Researcher: A methionine on one of the target's helices sits ringed by binder side chains, near a site that also includes tyrosines, serines and arginines. The target is a putative bacterial two-component response regulator, and the design is an 88-residue minibinder with two helices.

Target sequence: MSSERPDISLALINDYPVVVEGVAHMLRRHPRLDVVELDSGLLPEQDVDVVLYDAFAATGRGTRDVMRLLGEARFRRVVMYTWNVSAQRVDEALAMGMDGFLSKELSAQELGDALVRVHEGERVVEPEPVREDVTPPDWPGRRTGLSAREAEVIALITQGFTNDEIARNCYLSINSVKSYIRSAYRKMGVERRSQAVLWGVQHGMDPSGQQRRVLSA

Starting binder: GPEGETPEEYEENRAILREFMRIAEQEYQRLMRALDKVLNAVLERLEDVEDEEERDRRLDAALAAIDAVIEAFEKAVVRMAFELYDAL

The two are predicted to dock like this:
Amino acid sequence: MSSERPDISLALINDYPVVVEGVAHMLRRHPRLDVVELDSGLLPEQDVDVVLYDAFAATGRGTRDVMRLLGEARFRRVVMYTWNVSAQRVDEALAMGMDGFLSKELSAQELGDALVRVHEGERVVEPEPVREDVTPPDWPGRRTGLSAREAEVIALITQGFTNDEIARNCYLSINSVKSYIRSAYRKMGVERRSQAVLWGVQHGMDPSGQQRRVLSA
Amino acid sequence: GPEGETPEEYEENRAILREFMRIAEQEYQRLMRALDKVLNAVLERLEDVEDEEERDRRLDAALAAIDAVIEAFEKAVVRMAFELYDAL
Repeated sequence: MSSERPDISLALINDYPVVVEGVAHMLRRHPRLDVVELDSGLLPEQDVDVVLYDAFAATGRGTRDVMRLLGEARFRRVVMYTWNVSAQRVDEALAMGMDGFLSKELSAQELGDALVRVHEGERVVEPEPVREDVTPPDWPGRRTGLSAREAEVIALITQGFTNDEIARNCYLSINSVKSYIRSAYRKMGVERRSQAVLWGVQHGMDPSGQQRRVLSA
Repeated sequence: GPEGETPEEYEENRAILREFMRIAEQEYQRLMRALDKVLNAVLERLEDVEDEEERDRRLDAALAAIDAVIEAFEKAVVRMAFELYDAL
């Protein structure tokens, strides 16, 4: 057992594996954080000190995922991690019991230091949001006529989820998933899954503002 | 920052909120399974509708009703969380 190992276990949850890997890379040098689990759309399997949840609010999954995460005793601290930091979203997250709300604009050092403070029992919001007028909920594909649920299903398709995986994620039977797909495809004007994936990318169903960093050796 | 909670009060309050979230998530699962059964019943009845536009219209109406119920539940969870949070 290494006496120099970090003392804070961290699980990262995100819709995209590449984003999870990028955050793990950012945190690799932090002396106290150990990223022990990387998950894409699923709850961590092990007990962890801190869960960093990458809220892709545009998919409409936020409330369900927060209920799932906060309802689990295995996750000691749960932190929202997103581009869109608004006072309304922060207030909602804290009211539901989140332990922090952190912007993706934070540097690796700022993120790591904030997570240590959360582990130690501080409720952390960084940056503090500007108190502004409330913006109505929106989602990709709303102008095309997609409901929030239809947009969620198409977003999961864009991310490469199978119908089986979508059904499990959404607590639905495969037949129900297929009916949402049929309705969504008609509204989108597509007939095939490959067309739906392209449509999803073109209509903002990938994480907005997230960038993959390719490290040069 | 913090609302002036002691560390012990913070832990106690968050434990209450998390228990509420655990219950809410269980009820969400039950709701989704019930809505799934309703949708499957609708789909079965639509098998006999030969007019494609009528089938699509009825399916759209069912999905819209289901989505409205889900949205109402999610909004209720957030509202109740605020009320509980304020009470603490």

Modeller: All structures and binding outcomes here are computed predictions, not experimental measurements. Each variant carries replacements in the binder and is compared with the parent, the best design up to that point.

Researcher: What does Ala24 to Asp do, in the first helix?

Modeller: The variant is predicted to bind worse. Ala24 rests against that methionine, target Met67. Aspartate instead forms a salt bridge with target Arg64, as does binder Glu25, but binder Glu25, Tyr28 and Phe73 all lose touch with Met67. The charge probably disturbs a nonpolar cluster that is worth more than the new salt bridges.

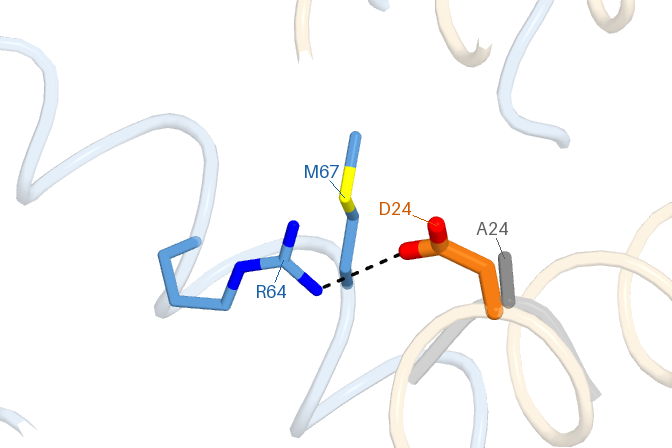
Ala24 to Asp beside target Arg64 and Met67, with the old side chain gray, the new one orange and target residues blue. Throughout, dashed lines are the polar contacts of just the one model drawn; the discussion ignores those that don't recur across predictions.

Researcher: And Met21 to Ile with Asp36 to Tyr, both in the first helix?

Modeller: The predicted effect is strongly negative. In the parent, Met21 lies against target Met67, Leu70 and Met96, while Asp36 hydrogen-bonds to target Ser173 and Ser176. The variant cannot be placed reliably, so its contacts are unknown. A branched isoleucine might fit the nonpolar patch poorly, or a bulky tyrosine might disrupt the serine bonds.

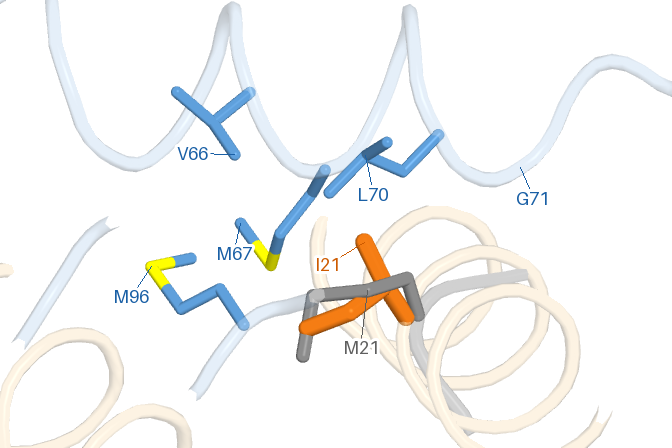
Met21 to Ile, laid onto the parent's pose, near target Met67, Leu70 and Met96.

Researcher: What about Arg14 to Asp in the first helix, with Arg55 to Glu in the second?

Modeller: This pair is predicted to bind far worse, again without a dependable placement. Arg14 forms a salt bridge with target Asp99 and bonds to the backbone of target Arg76, so an aspartate there may be both repelled and too short. Glu55 could in principle relieve repulsion from target Arg182, but the two effects cannot be separated.

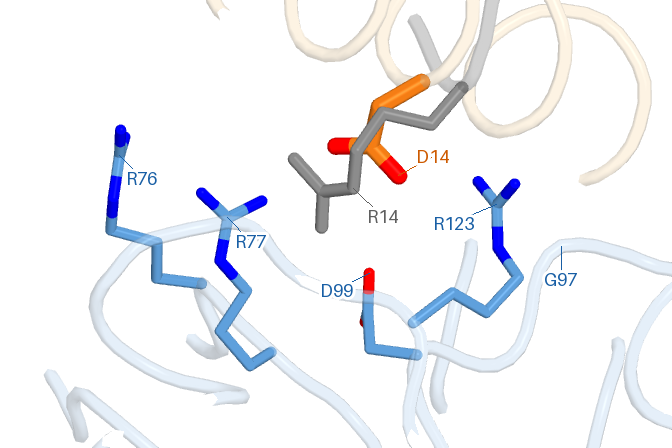
Arg14 to Asp near target Arg76, Arg77 and Asp99.

Researcher: How do Val78 to Ile and Phe82 to Ile fare, in the second helix?

Modeller: Predicted binding is about the same, so the parent stays. Ile78 meets target Glu92 as valine does. Ile82 keeps target Ala95 but lacks the ring's reach to Asp91 and Glu92, and binder Ala24 slips off target Met67. This patch seems to tolerate different nonpolar shapes.

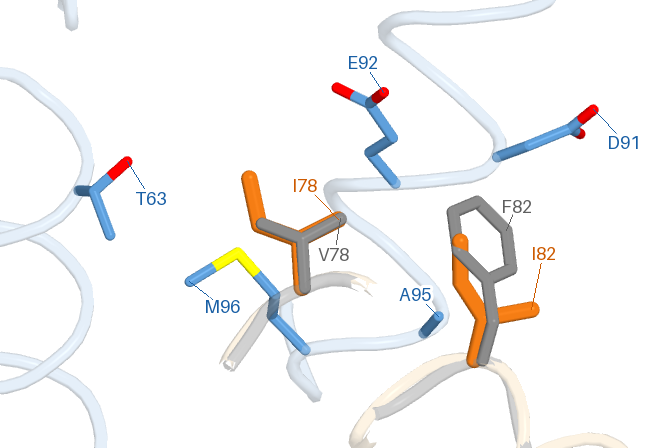
Val78 to Ile and Phe82 to Ile near target Asp91, Glu92 and Ala95.

Researcher: Tyr10 to Glu, early in the first helix?

Modeller: It is predicted to bind worse. The tyrosine hydrogen-bonds to target Asp99 and lies against Gly121 and Arg123, whereas glutamate only grazes Gly121. Binder Glu5 also loses its salt bridge to target Arg123, and binder Arg18 its bond to the target's Arg76 backbone. Glutamate offers neither a broad ring nor a donor for Asp99, which likely explains the loss.

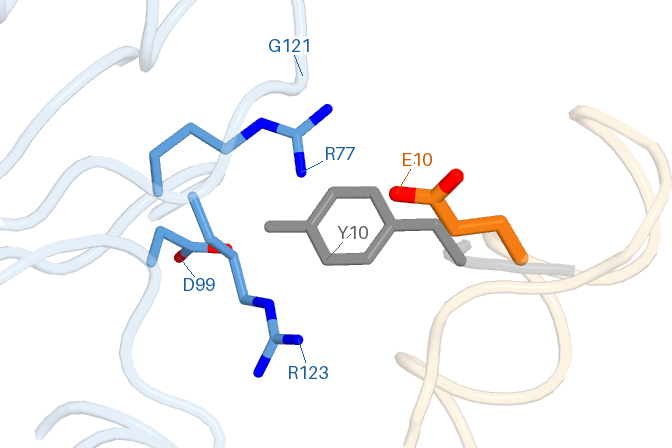
Tyr10 to Glu near target Asp99, Gly121 and Arg123.

Researcher: What happens with Asp56 to Ile, in the second helix?

Modeller: The predicted effect is neutral. Salt bridges to target Arg182 and Arg186 disappear, though isoleucine still leans on Arg186, and binder Asn40 gains hydrogen bonds to target Asn175 and Ser176. Either those bridges contribute little or the gains offset them.

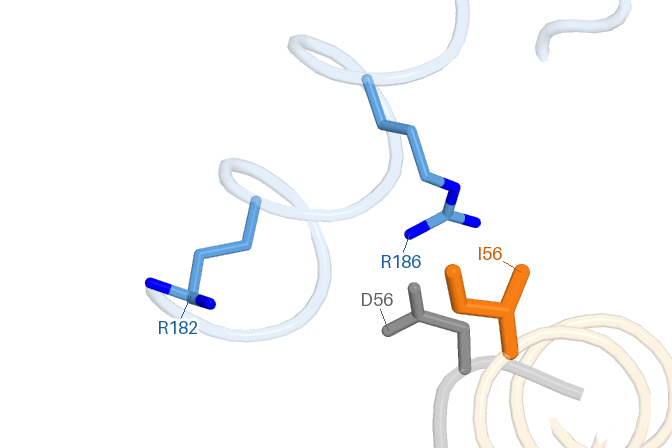
Asp56 to Ile beside target Arg182 and Arg186.

Researcher: And Leu63 to His with Tyr85 to Arg, on that same helix?

Modeller: Binding is predicted to be roughly unchanged. His63 keeps leucine's contact with target Tyr180 and hydrogen-bonds to Ser179 and Ser183. Arg85 trades target Leu94 and Ala95 for a salt bridge with Asp99 and a bond to the Arg76 backbone, close to the like-charged Arg77. The binder shifts, and its Tyr10 and Glu5 lose their bonds to target Asp99 and Arg123. Gains and losses may cancel.

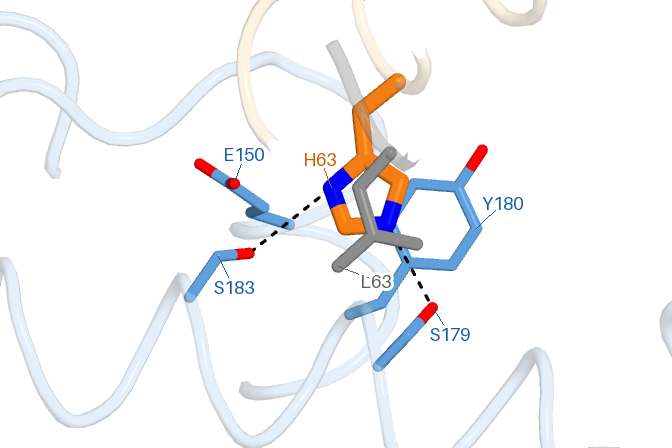
Leu63 to His near target Ser179, Tyr180 and Ser183.

Researcher: What of Arg14 to Tyr with Leu39 to Arg, in the first helix?

Modeller: The predicted effect is negative. Tyr14 hydrogen-bonds to target Asp99 but gives up the salt bridge and the bond to the Arg76 backbone. Arg39 bonds to target Ser176 and Tyr180, where leucine simply touches Ser176. Elsewhere, binder Tyr85 reaches target Arg123, while binder Glu5 loses it. Removing Arg14 is a plausible cause, though no variant changes it alone.

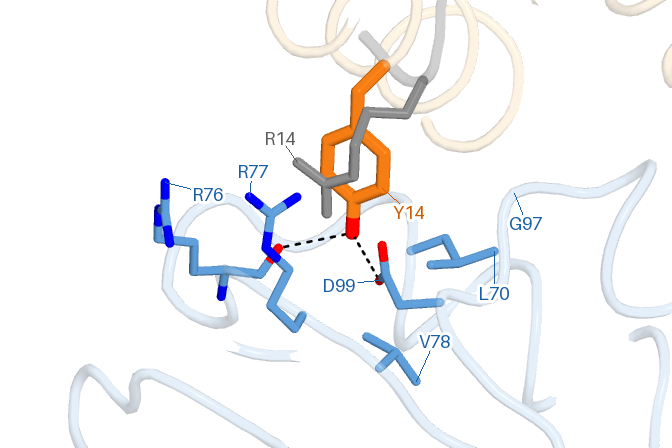
Arg14 to Tyr near target Arg76, Arg77 and Asp99.

Researcher: How about Leu63 to Phe?

Modeller: This variant is predicted to bind better and becomes the parent. Leucine reaches only target Tyr180, while phenylalanine also covers Glu150 and Ser183. Binder Leu39 now meets target Tyr180 too, and binder Asn40 bonds to target Asn175 and Ser176, although binder Asp60 loses its bond to target Ser183. A larger nonpolar ring seems to fill this space more fully. The smaller, polar histidine brings no net gain, but it comes with another replacement.

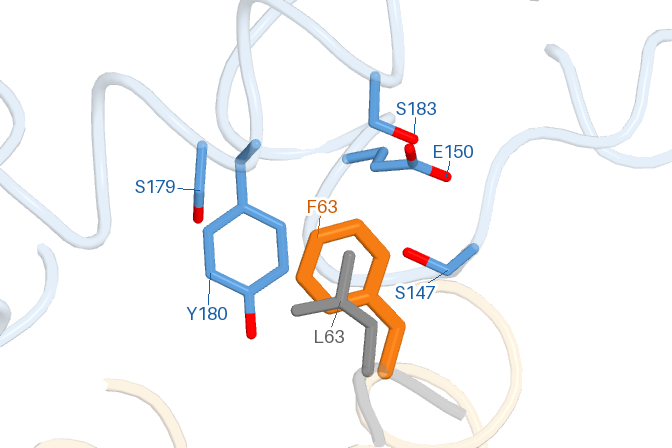
Leu63 to Phe near target Glu150, Tyr180 and Ser183.

Researcher: With Phe63 carried forward, what does Met32 to Gln do in the first helix?

Modeller: Its predicted effect is negative. Methionine spans target Tyr171 and Leu172, and glutamine keeps only Tyr171. The side chains are similar in length, so the polar amide is probably a poorer match for this greasy loop surface, even with a new hydrogen bond from binder Gln29 to target Tyr171.

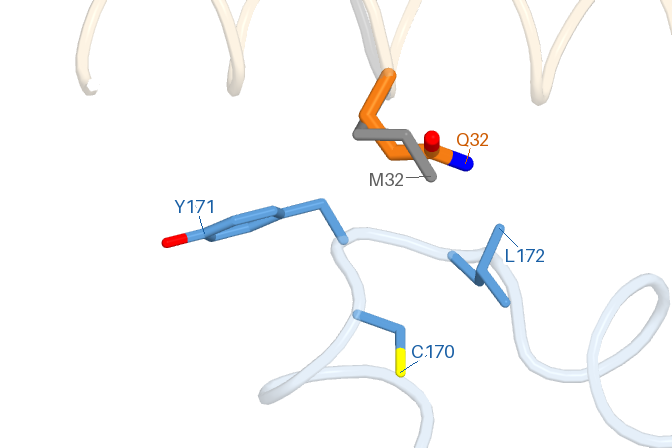
Met32 to Gln beside target Cys170, Tyr171 and Leu172.

Researcher: And Asp56 to Ala?

Modeller: Predicted binding hardly moves. In this parent Asp56 forms a salt bridge with target Arg186, which alanine scarcely reaches. Together with the isoleucine variant, this suggests the charge is dispensable, as it often is when water competes for a surface ion pair.

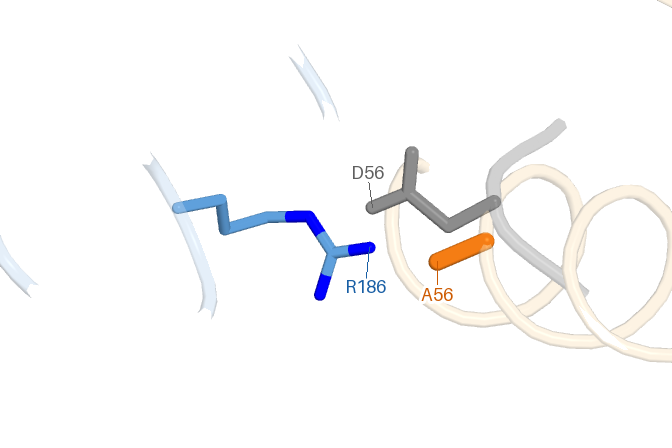
Asp56 to Ala beside target Arg186.

Researcher: What about Glu74 to Gln, in the second helix?

Modeller: It is predicted to bind worse. Glutamine retains the contact with target Thr63 and adds a hydrogen bond to the target's Gly60 backbone, while binder Gln29 gains one to target Tyr171. These contacts do not explain the decline.

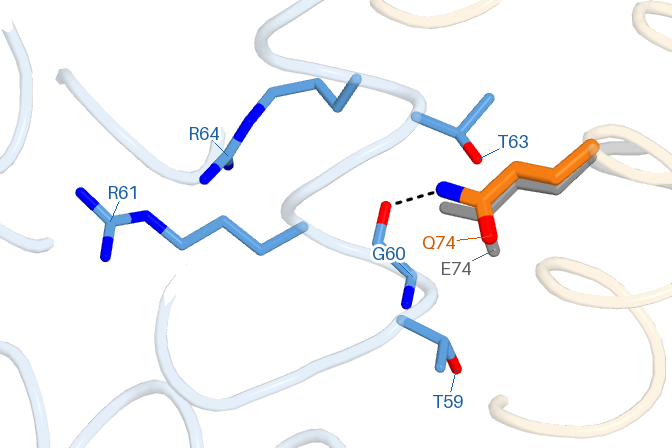
Glu74 to Gln near target Gly60, Thr63 and Arg64.

Researcher: Arg33 to Leu, in the first helix?

Modeller: No real change in binding is predicted. Either side chain only brushes target Tyr171, so the position appears peripheral. Binder Arg14 sits less snugly against target Asp99, at no evident cost.

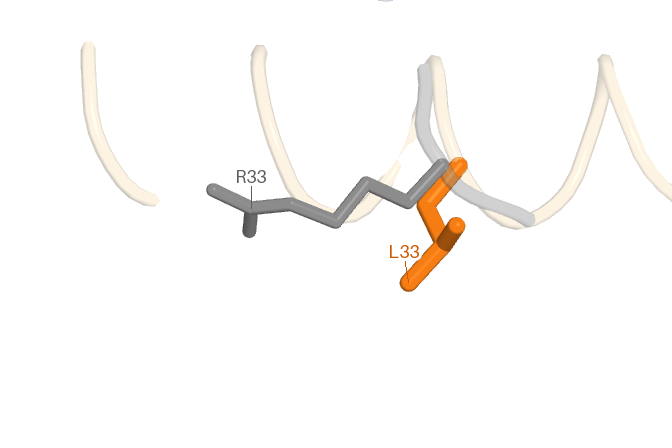
Arg33 to Leu, with no target residue near enough to draw.

Researcher: How do Leu17 to Asn and Phe82 to Asn fare, one in each helix?

Modeller: Their combined predicted effect is neutral. Leu17 lies against target Gly97, whereas Asn17 bonds to the target's Met96 backbone. Asn82 lets go of target Asp91 and Glu92 but stays on Ala95, adding a hydrogen bond between the backbones. Binder Arg14 moves from target Arg76 and Arg77 to the Leu70 backbone. New polar bonds may make up for the lost nonpolar surface.

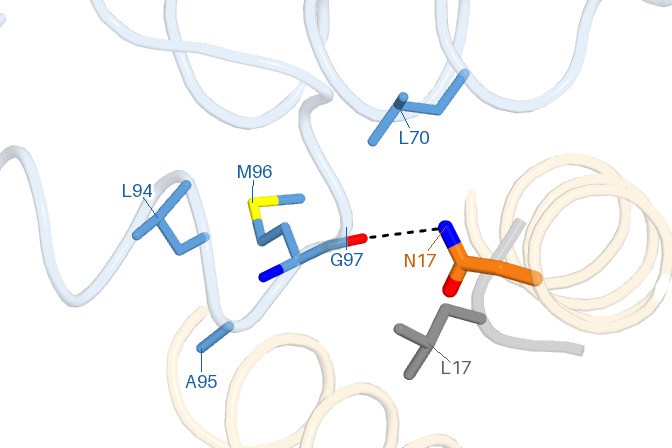
Leu17 to Asn near target Leu70, Met96 and Gly97.

Researcher: And Glu25 to Phe with Asp48 to Glu, both in the first helix?

Modeller: The predicted effect is positive, and both replacements are kept. Glu25 lies along target Met67 and Arg68 and hydrogen-bonds to Tyr171. Phenylalanine keeps the first contacts and swaps that bond for packing against Tyr171. An aromatic ring suits a space between methionine, tyrosine and an arginine's aliphatic stem. Binder position 48 has no lasting contact before or after, so Phe25 is the likelier cause, but no variant isolates it.

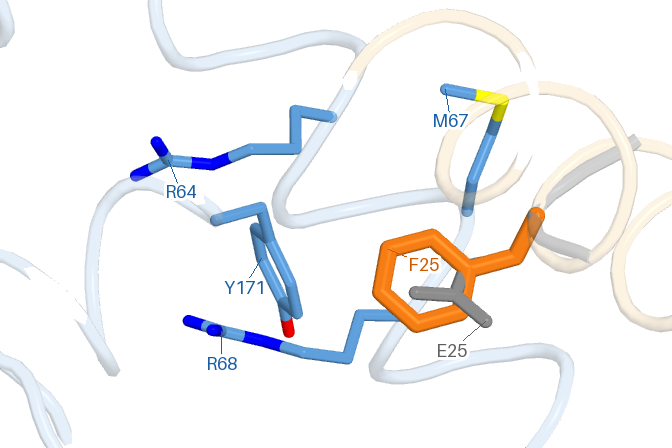
Glu25 to Phe near target Met67, Arg68 and Tyr171.

Researcher: Which design is best overall?

Modeller: The one combining Leu63 to Phe, Glu25 to Phe and Asp48 to Glu. It is predicted to bind far better than the starting design, and its interface is modelled with confidence.

Final binder: GPEGETPEEYEENRAILREFMRIAFQEYQRLMRALDKVLNAVLERLEEVEDEEERDRRLDAAFAAIDAVIEAFEKAVVRMAFELYDAL

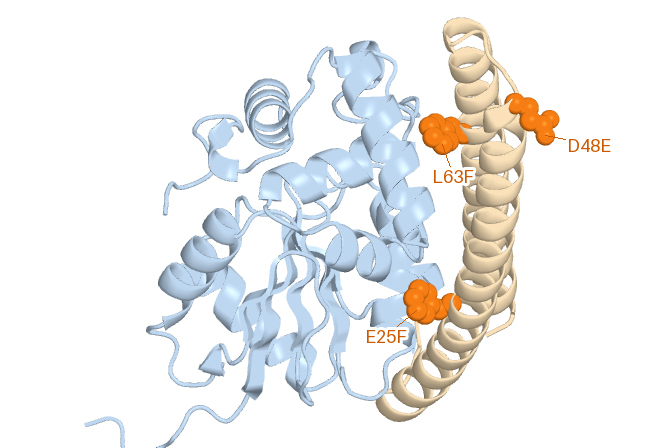
The whole final complex, with the target pale blue, the binder pale orange and the side chains that differ from the start as orange spheres.

Researcher: So what does this target want from a binder?

Modeller: The predictions favor a nonpolar collar around target Met67, made of binder Met21, Ala24, Phe25, Tyr28, Phe73 and Val77. They also favor a large nonpolar ring at binder position 63 against target Tyr180, and methionine over glutamine at position 32 beside target Tyr171.

Polar contacts flank this core. Binder Tyr10 and Arg14 engage target Asp99, binder Arg18 bonds to the target backbone around Leu70 to Arg76, and binder Asp36 and Asn40 meet target Ser173 and Ser176. Of these, only Tyr10 is tested alone. Binder positions 33 and 56 appear tolerant, as do 17, 78 and 82 in paired replacements.

The predictions disfavor an acid at binder position 10 or 24, glutamine in place of Glu74, and the paired replacements that remove Arg14, or Met21 and Asp36. Overall, they favor fuller nonpolar packing with the polar anchors preserved over simply adding hydrogen bonds or salt bridges.